User: The target is the regulatory protein RecX from Syntrophotalea carbinolica: MAPRTDAWSSALRLLSRREYSEAMLRERLQRKGFDSDQIEHALERCRSYNYVNDERFARIRARQLLASGRAVGPALMADLRHQRIGDSIARKAINDLEEEFSQAEILKDLCQRRFPDFDFQTADDRSRRRVFNYLRRRGFASAVLFQYFSEER

The starting nanobody, numbered sequentially along its chain, is: QVQLQESGGGLVQPGGSLRLSCAASGFAFSDYLMSWVRQAPGEGREWVSSITGGDGIPYYADSVKGRFTIARDNVKNTLYLLMDSLKSDDTAVYYCARLDPEDPVISWGQGTQVTVSS

In silico complex, binder last:
């Protein structure tokens, strides 16, 4: 296998494995040691072929996080910012997905998967703190948590 | 010590109205999500409505949306539930509740009975 000799070839290899935001792809190419001119040329080509697209990346990433329950609400926005997506793009992606994903349903599925024997009303303090803090860290709103934990089924 | 005291329940005919109150003390009322939950005889607890601390954003169960209004008075430390167009299905004990997100526990009042009967 021939060694990589330019930023364009390196970008294509990275993109063949997964989606990237433009900023993250730039950062990866910088870490590989390419100079600014090589990187910007490669990124321009990626944009022209639609191999990188921040709106597409934001929607794919947000959908994955919502479907798995890894991040919702403020935590979802924070994840997209960490991926270096601009706020307007991130907010649009999240808003576009709001009708498809209910925090209440995501919470139910997550609790059944990760905490199947947990009952908020009868749990000891340690268990309640562990579960509640786990869910808060993932961005579930207090109203959603109250609705779920206050009801008897 | 957290204290929640509901009042305003009673007997009312279908289509009638009631206003429930919950007097709160022992905590910084304005900082907390406050909620109403009801329990009919022989049934489990059913969430009715919540209102956030600070910005006061209301949330309603589908079964009461358009008929009930939650409100809070942060000066008087009082939570309200304005109930209109009452139906027999609304017959229940209504509880005021507070969720403390930092010490995750739900504090409950003693409840107030609402009976909708012809």
């Amino acid at each position: 296998m021939a060694p990589r000799t330019d930023a364009w070839s390196s970008a294509l290899r990275l993109l063949s494995r997964r989606e990237y935001s433009e900023a993250m792809l730039r950062e990866r190419l910088q870490r590989k040691g390419f100079d600014s001119d090589q990187i910007e040329h490669a990124l321009e080509r990626c944009r022209s072929y639609n191999y990188v697209n921040d709106e597409r990346f934001a929607r794919i990433r947000a959908r994955q996080l919502l479907a798995s329950g890894r991040a919702v609400g403020p935590a979802l926005m924070a994840d997209l910012r960490h991926q270096r997506i601009g706020d307007s793009i991130a907010r649009k992606a999240i808003n576009d997905l709001e009708e498809e994903f209910s925090q209440a349903e995501i919470l139910k599925d997550l609790c059944q998967r990760r905490f199947p024997d947990f009952d908020f009303q009868t749990a000891d303090d340690r268990s309640r703190r562990r579960v509640f803090n786990y869910l808060r860290r993932r961005g579930f709103a207090s109203a959603v948590l109250f609705q779920y934990f206050s009801e008897e089924r | 010590q957290v204290q929640l005291q509901e009042s305003g329940g009673g007997l009312v005919q279908p289509g009638g109205s009631l206003r429930l109150s919950c007097a709160a003390s022992g905590f910084a009322f304005s900082d907390y999500l406050m909620s109403w939950v009801r329990q009919a005889p022989g049934e489990g607890r059913e969430w009715v409505s919540s209102i956030t601390g600070g910005d006061g954003i209301p949330y309603y169960a589908d079964s009461v949306k358009g008929r009930f209004t939650i409100a809070r008075d942060n000066v008087k430390n009082t939570l309200y539930l304005l109930m209109d167009s009452l139906k027999s299905d609304d017959t229940a004990v209504y509880y005021c509740a507070r969720l403390d997100p930092e010490d995750p526990v739900i504090s409950w009042g003693q409840g107030t009975q609402v009976t909708v009967s012809s």

Advisor: All the structures and binding changes here are computed predictions, not measurements.

User: In the first round, is the binder's S35→M variant predicted to bind worse?

Advisor: Yes, far worse. The small S35 in CDR1 rests against target F146, and with methionine no reliable pose emerges. The longer side chain probably lacks room, so the starting sequence remains the working design.

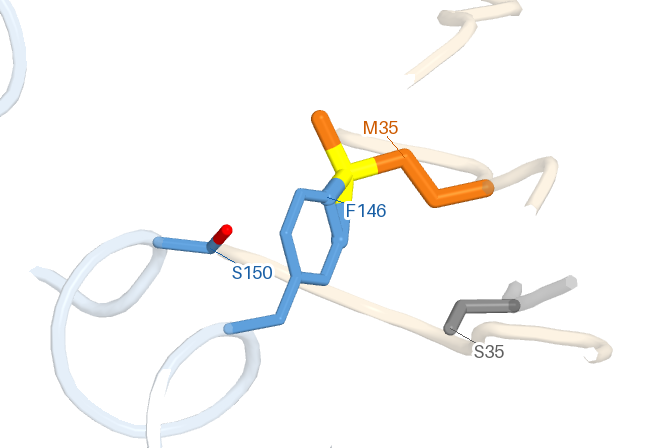
S35→M near target F146 and S150, with the old side chain gray, the new one orange and target residues blue. In every panel, a dashed line is a polar contact in that particular model; the text counts only contacts that most of the models share.

User: Assume P101→E and P104→V are introduced. Is binding predicted to drop?

Advisor: Yes, sharply. Both CDR3 prolines touch target F132, and their backbones hydrogen-bond to target R136 and R128, respectively. The variant cannot be placed with confidence, and neither substitution can be blamed alone.

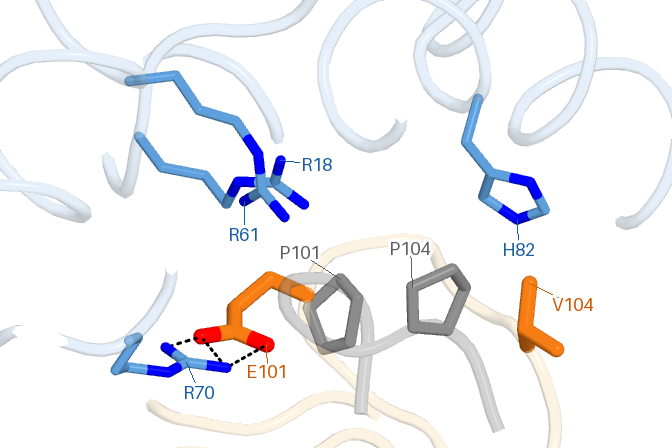
P101→E and P104→V with target R18, R61, R70 and H82, the old binder overlaid on the new pose.

User: How would you classify the predicted effect of L99→Y with P104→L on binding?

Advisor: Increased, and both enter the working design. In CDR3, L99 touches target F132 and F146, whereas tyrosine touches F146 and hydrogen-bonds to target S150. Binder L104 keeps proline's contacts with target R128, R129 and F132, though not F120. Some CDR1 packing is lost, and the source of the net gain is unclear.

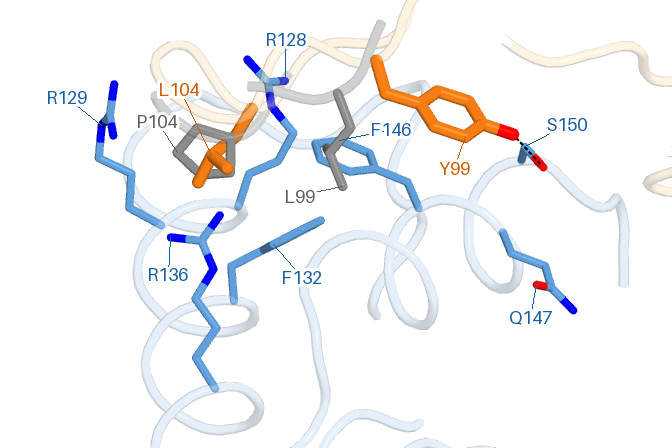
L99→Y and P104→L among target R128, R129, F132, F146 and S150.

User: If the binder carries Y99→F and P101→E, does predicted binding get stronger?

Advisor: Yes, it does, and both are carried forward. F99 gives up the hydrogen bond but nestles among target F132, F146 and F149. Binder 101 trades contact with target F146 for packing against F132, a salt bridge to R136 and a hydrogen bond to S142. The CDR1 contacts also return. Aromatic packing and charge pairing may both contribute.

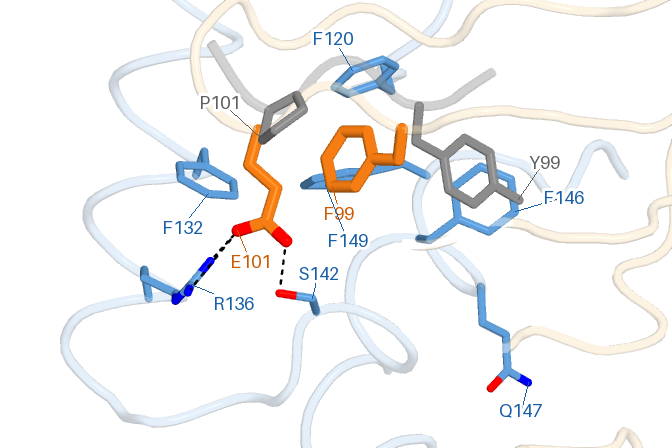
Y99→F and P101→E among target F132, R136, S142, F146 and F149.

User: What do L33→V and L104→Q do to the modelled strength of the complex?

Advisor: They weaken it greatly, leaving no dependable pose. L33 in CDR1 covers target S142, A143 and F146, while L104 lies against target F120, R128, R129 and F132. Shortening one and making the other polar could undermine both patches.

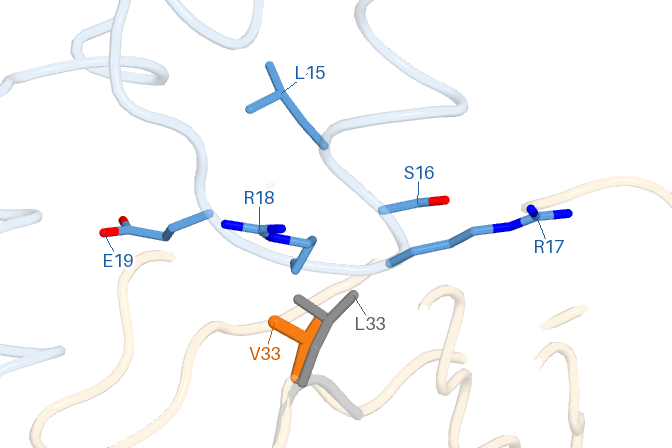
L33→V with target L15, S16, R17, R18 and E19, the old binder overlaid on the new pose.

User: Does F99→Y disrupt the predicted association?

Advisor: Yes, severely, and no convincing pose remains. The added hydroxyl may sit badly among target F132, F146 and F149. Yet tyrosine is accommodated in the third round, alongside binder P101, so the preference for phenylalanine appears to depend on having E101 in the loop.

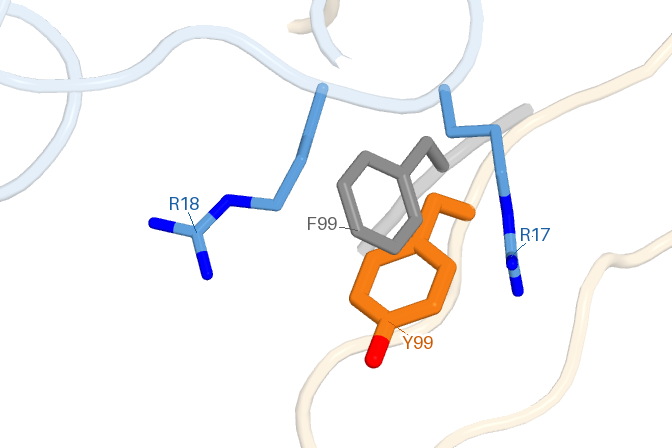
F99→Y with target R17 and R18, the old binder overlaid on the new pose.

User: Is the L104→M variant expected to bind worse?

Advisor: Yes, worse. Methionine still touches target F120, R129 and F132 and reaches F149, but loses both the packing and the backbone hydrogen bond with R128. This suggests that shape matters here as well as hydrophobicity.

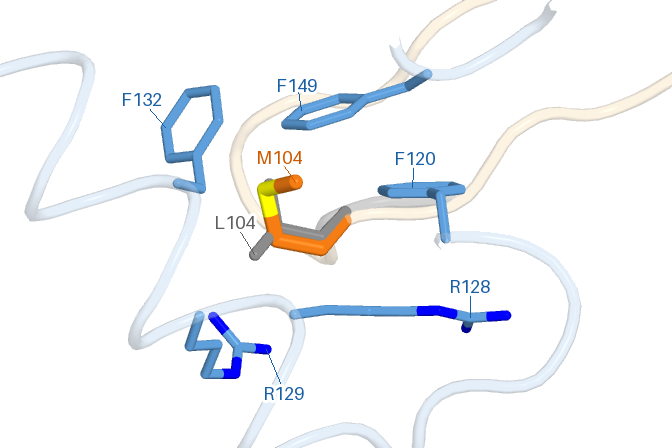
L104→M among target F120, R128, R129, F132 and F149.

User: Suppose the binder takes S50→V and Y59→I. Is binding predicted to drop?

Advisor: Yes, it is predicted to drop. In CDR2, valine presses on target A143 and F146, which serine only grazes, while isoleucine loses most of tyrosine's contact with A143. Binder V37 and W47 also lose their hold on target F146, so the new packing may come at the framework's expense.

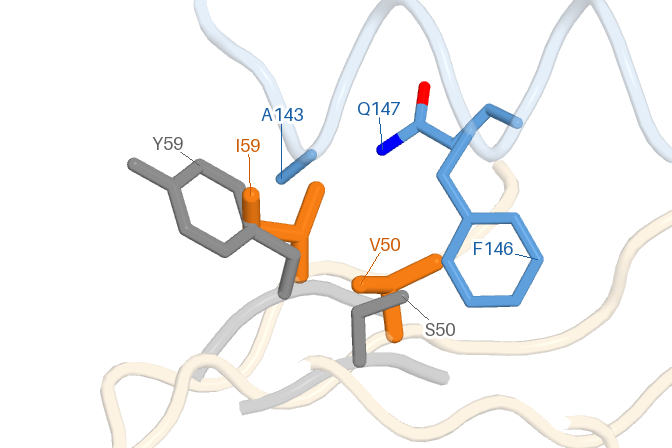
S50→V and Y59→I beside target A143, F146 and Q147.

User: Is predicted binding increased, decreased or unchanged by V105→T?

Advisor: Slightly increased, and T105 joins the working design. This CDR3 valine has no consistent target contact, and threonine only brushes target F120 and R128. The contacts do not really explain the small gain.

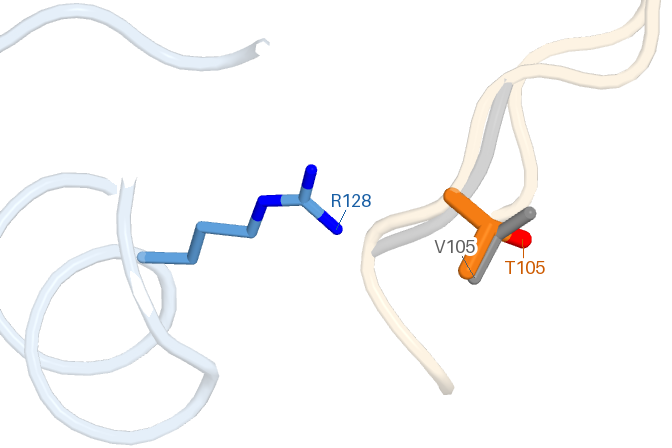
V105→T beside target R128.

User: With S35→W and L104→D, would modelled binding get stronger?

Advisor: No, it would weaken greatly, with no trustworthy pose. Tryptophan probably crowds target F146 where serine fits, and aspartate puts a charge where leucine meets target F120 and F132. Either could be responsible.

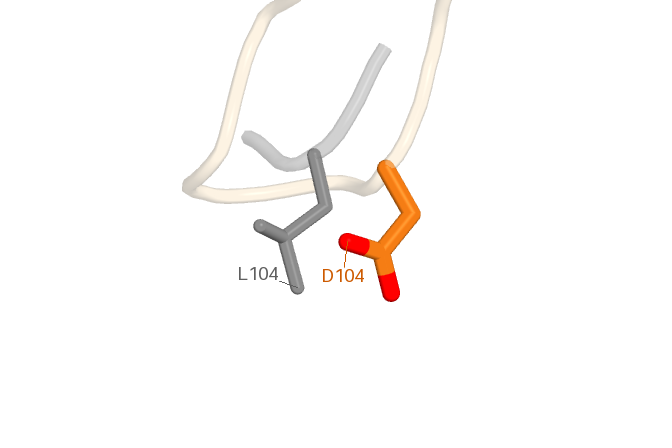
L104→D, with the old binder overlaid on the new pose.

User: What do G54→S and L104→V do to the predicted strength of the complex?

Advisor: Nothing notable, so neither is kept. Position 54 in CDR2 makes no lasting target contact either way. Valine preserves leucine's packing and the backbone hydrogen bond to target R128, and binder D103 gains a salt bridge to target R129 without evident benefit.

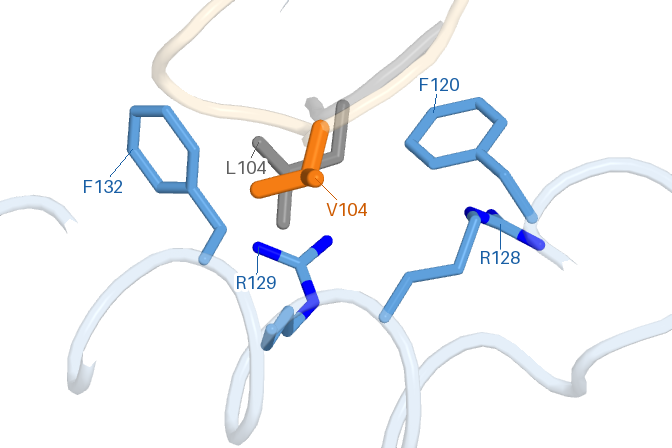
L104→V among target F120, R128, R129 and F132.

User: Do S50→I and Y59→I disrupt the modelled association?

Advisor: Yes, badly. I50 leans on target F146 and Q147, while I59 again scarcely reaches target A143. Despite some new contacts elsewhere, binder V37 loses target F146, and binder R45 loses its hydrogen bond to the backbone of target S150. The drop exceeds that with V50 and I59, suggesting that bulk at 50 is costly.

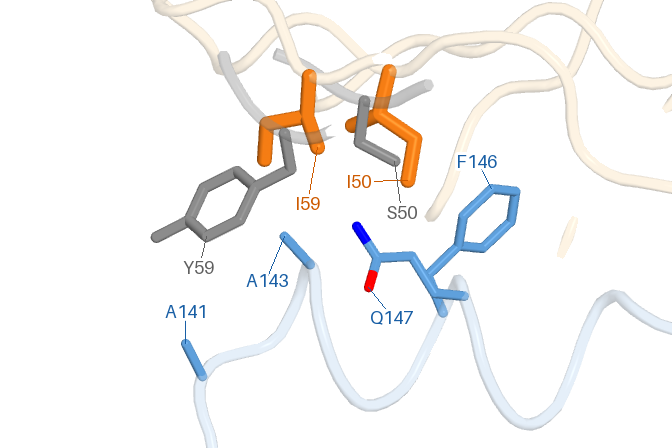
S50→I and Y59→I beside target A141, A143, F146 and Q147.

User: Is the L104→E variant predicted to bind worse?

Advisor: Yes, far worse, and its placement becomes uncertain. Target R128 and R129 might look like partners for glutamate, but leucine packs against them together with F120 and F132. The site seems to need a nonpolar side chain despite those positive charges.

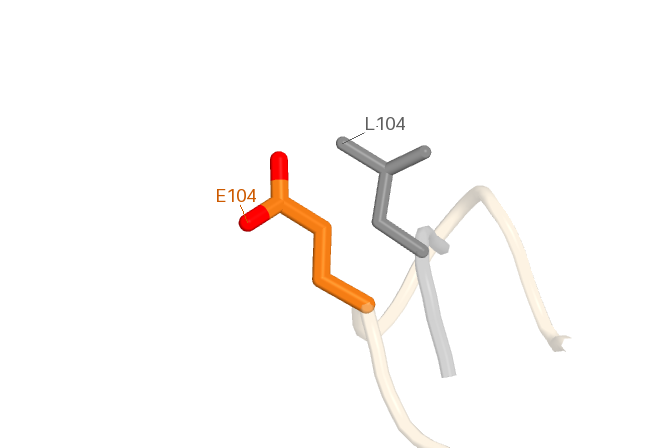
L104→E, with the old binder overlaid on the new pose.

User: Assume I106→Y is introduced. Is binding predicted to fall?

Advisor: Yes, steeply. I106 in CDR3 fits against target F120, F146 and S150. Tyrosine keeps these, adds target F149 and hydrogen-bonds to the backbones of F149 and S150. However, binder V37 and A97 lose target F146, and binder L33 loses target S142. The larger ring may wedge the surrounding surfaces apart.

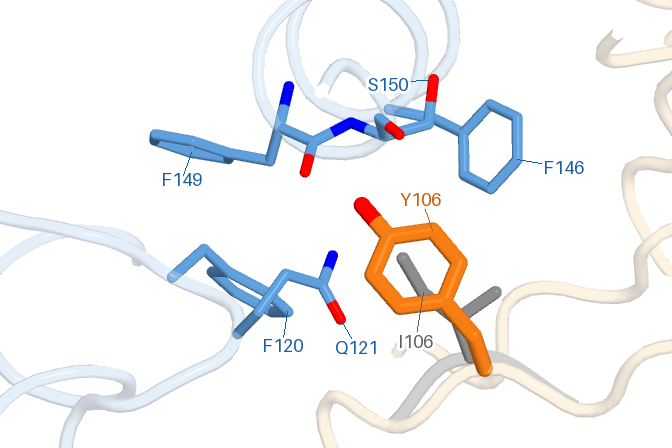
I106→Y among target F120, Q121, F146, F149 and S150.

User: How would you classify predicted binding with F99→W and L104→V?

Advisor: Essentially unchanged, so the working design stands. Tryptophan retains target F132, F146 and F149, adding contact with F120 and a hydrogen bond to S142, while valine keeps leucine's partners. A larger aromatic apparently fits at 99, but the pair brings no advantage.

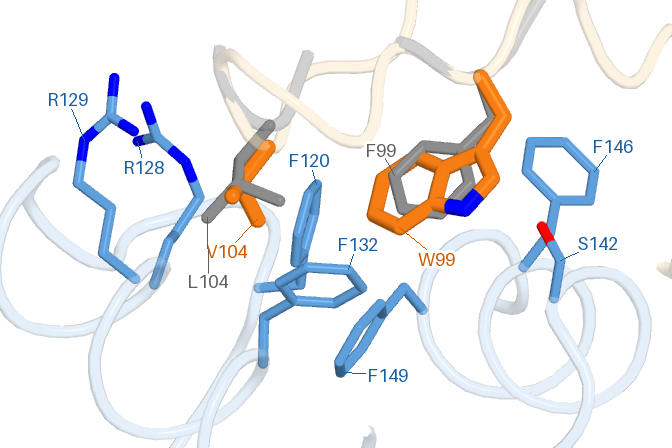
F99→W and L104→V among target F120, R128, F132, S142, F146 and F149.

User: If the binder carries S50→I and T105→Y, is binding expected to strengthen?

Advisor: No, it is expected to weaken greatly, and no credible pose is found. Binder S50 only skims target A143 and F146, as T105 does target F120 and R128. Crowding at 50 would fit the earlier rounds, although the tyrosine may also contribute.

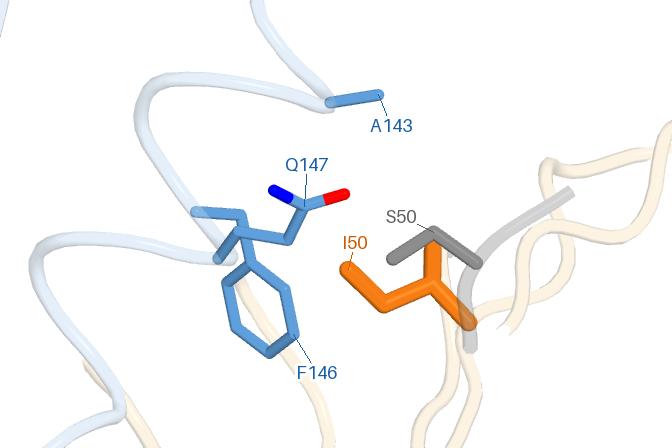
S50→I beside target A143, F146 and Q147.

User: What does D103→E do to the computed strength of the complex?

Advisor: Nothing notable. Either acid at this CDR3 position makes only glancing contact with target R129, so the extra length seems to offer nothing, and D103 stays.

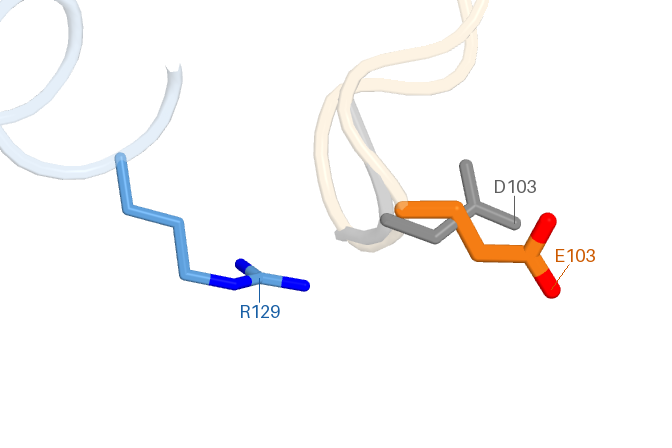
D103→E beside target R129.

User: Does L104→V alone disrupt the predicted association?

Advisor: No, it is about the same, and leucine stays. Valine holds the same contacts with target F120, R128, R129 and F132, including the backbone hydrogen bond, and binder D103 again pairs with target R129. Either branched, nonpolar side chain appears to suit the site.

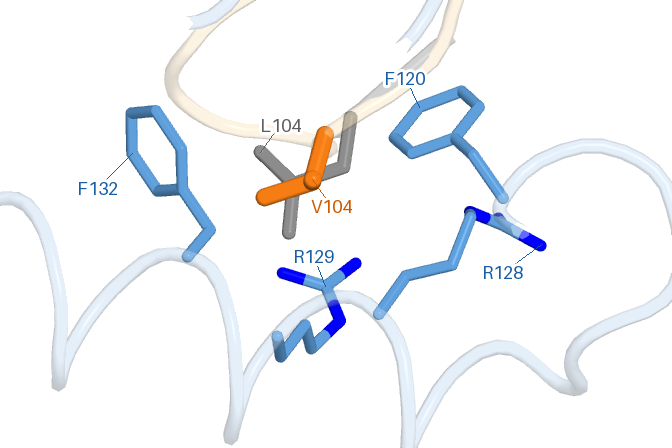
L104→V among target F120, R128, R129 and F132.

User: Is the variant with D103→L and L104→V predicted to bind worse?

Advisor: No, about equally, and it is not adopted. L103 only grazes target R128 and R129, while V104 keeps leucine's contacts. Binder E101 loses its salt bridge to target R136, and binder E102 its backbone hydrogen bond to target R129, suggesting that neither link is essential here.

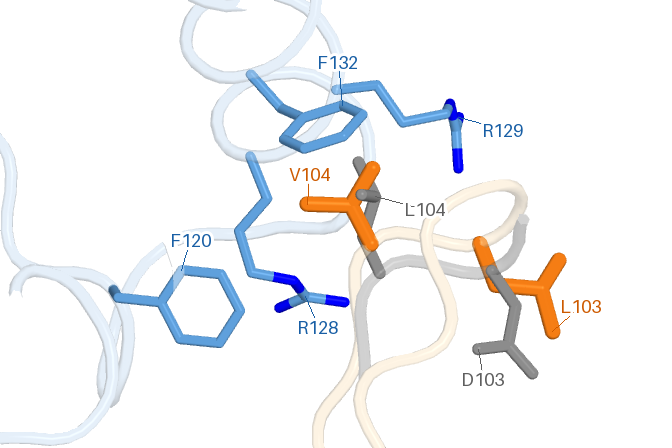
D103→L and L104→V among target F120, R128, R129 and F132.

User: Which design is best overall, and what does this target want from a binder?

Advisor: The best is the working design carrying L99→F, P101→E, P104→L and V105→T. Its interface is confidently modelled, and it is predicted to bind far better than the start.

Its sequence is: QVQLQESGGGLVQPGGSLRLSCAASGFAFSDYLMSWVRQAPGEGREWVSSITGGDGIPYYADSVKGRFTIARDNVKNTLYLLMDSLKSDDTAVYYCARFDEEDLTISWGQGTQVTVSS

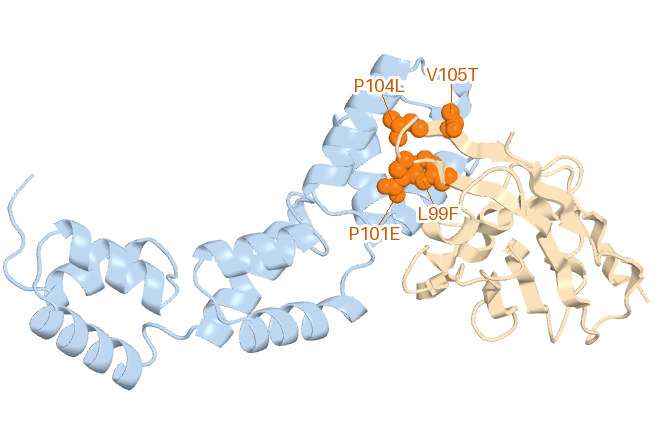
The final complex, with the target pale blue, the binder pale orange and the side chains that differ from the start as orange spheres.

The predictions favor a close nonpolar fit around target F120, F132, F146 and F149. On the binder, that means phenylalanine at 99 (or tryptophan, seen only with V104), leucine or valine at 104, and isoleucine at 106. Binder L33, S35, V37, W47 and A97 surround target F146, and binder Y59 covers target A143. Around this core, binder R45 pairs with target E152 and binder E101 with target R136, though the latter bridge seems dispensable. Threonine is slightly preferred at binder 105, while 54 and 103 tolerate the substitutions tried.

The predictions disfavor an acid or methionine at binder 104, tyrosine at 106, tyrosine at 99 alongside E101, and bulk at 35. Larger residues at 50, along with V33, I59, Q104 and Y105, also look unfavorable, but are seen only in paired substitutions. Extra contacts are not enough for better predicted binding, particularly when they cost the framework its packing on target F146.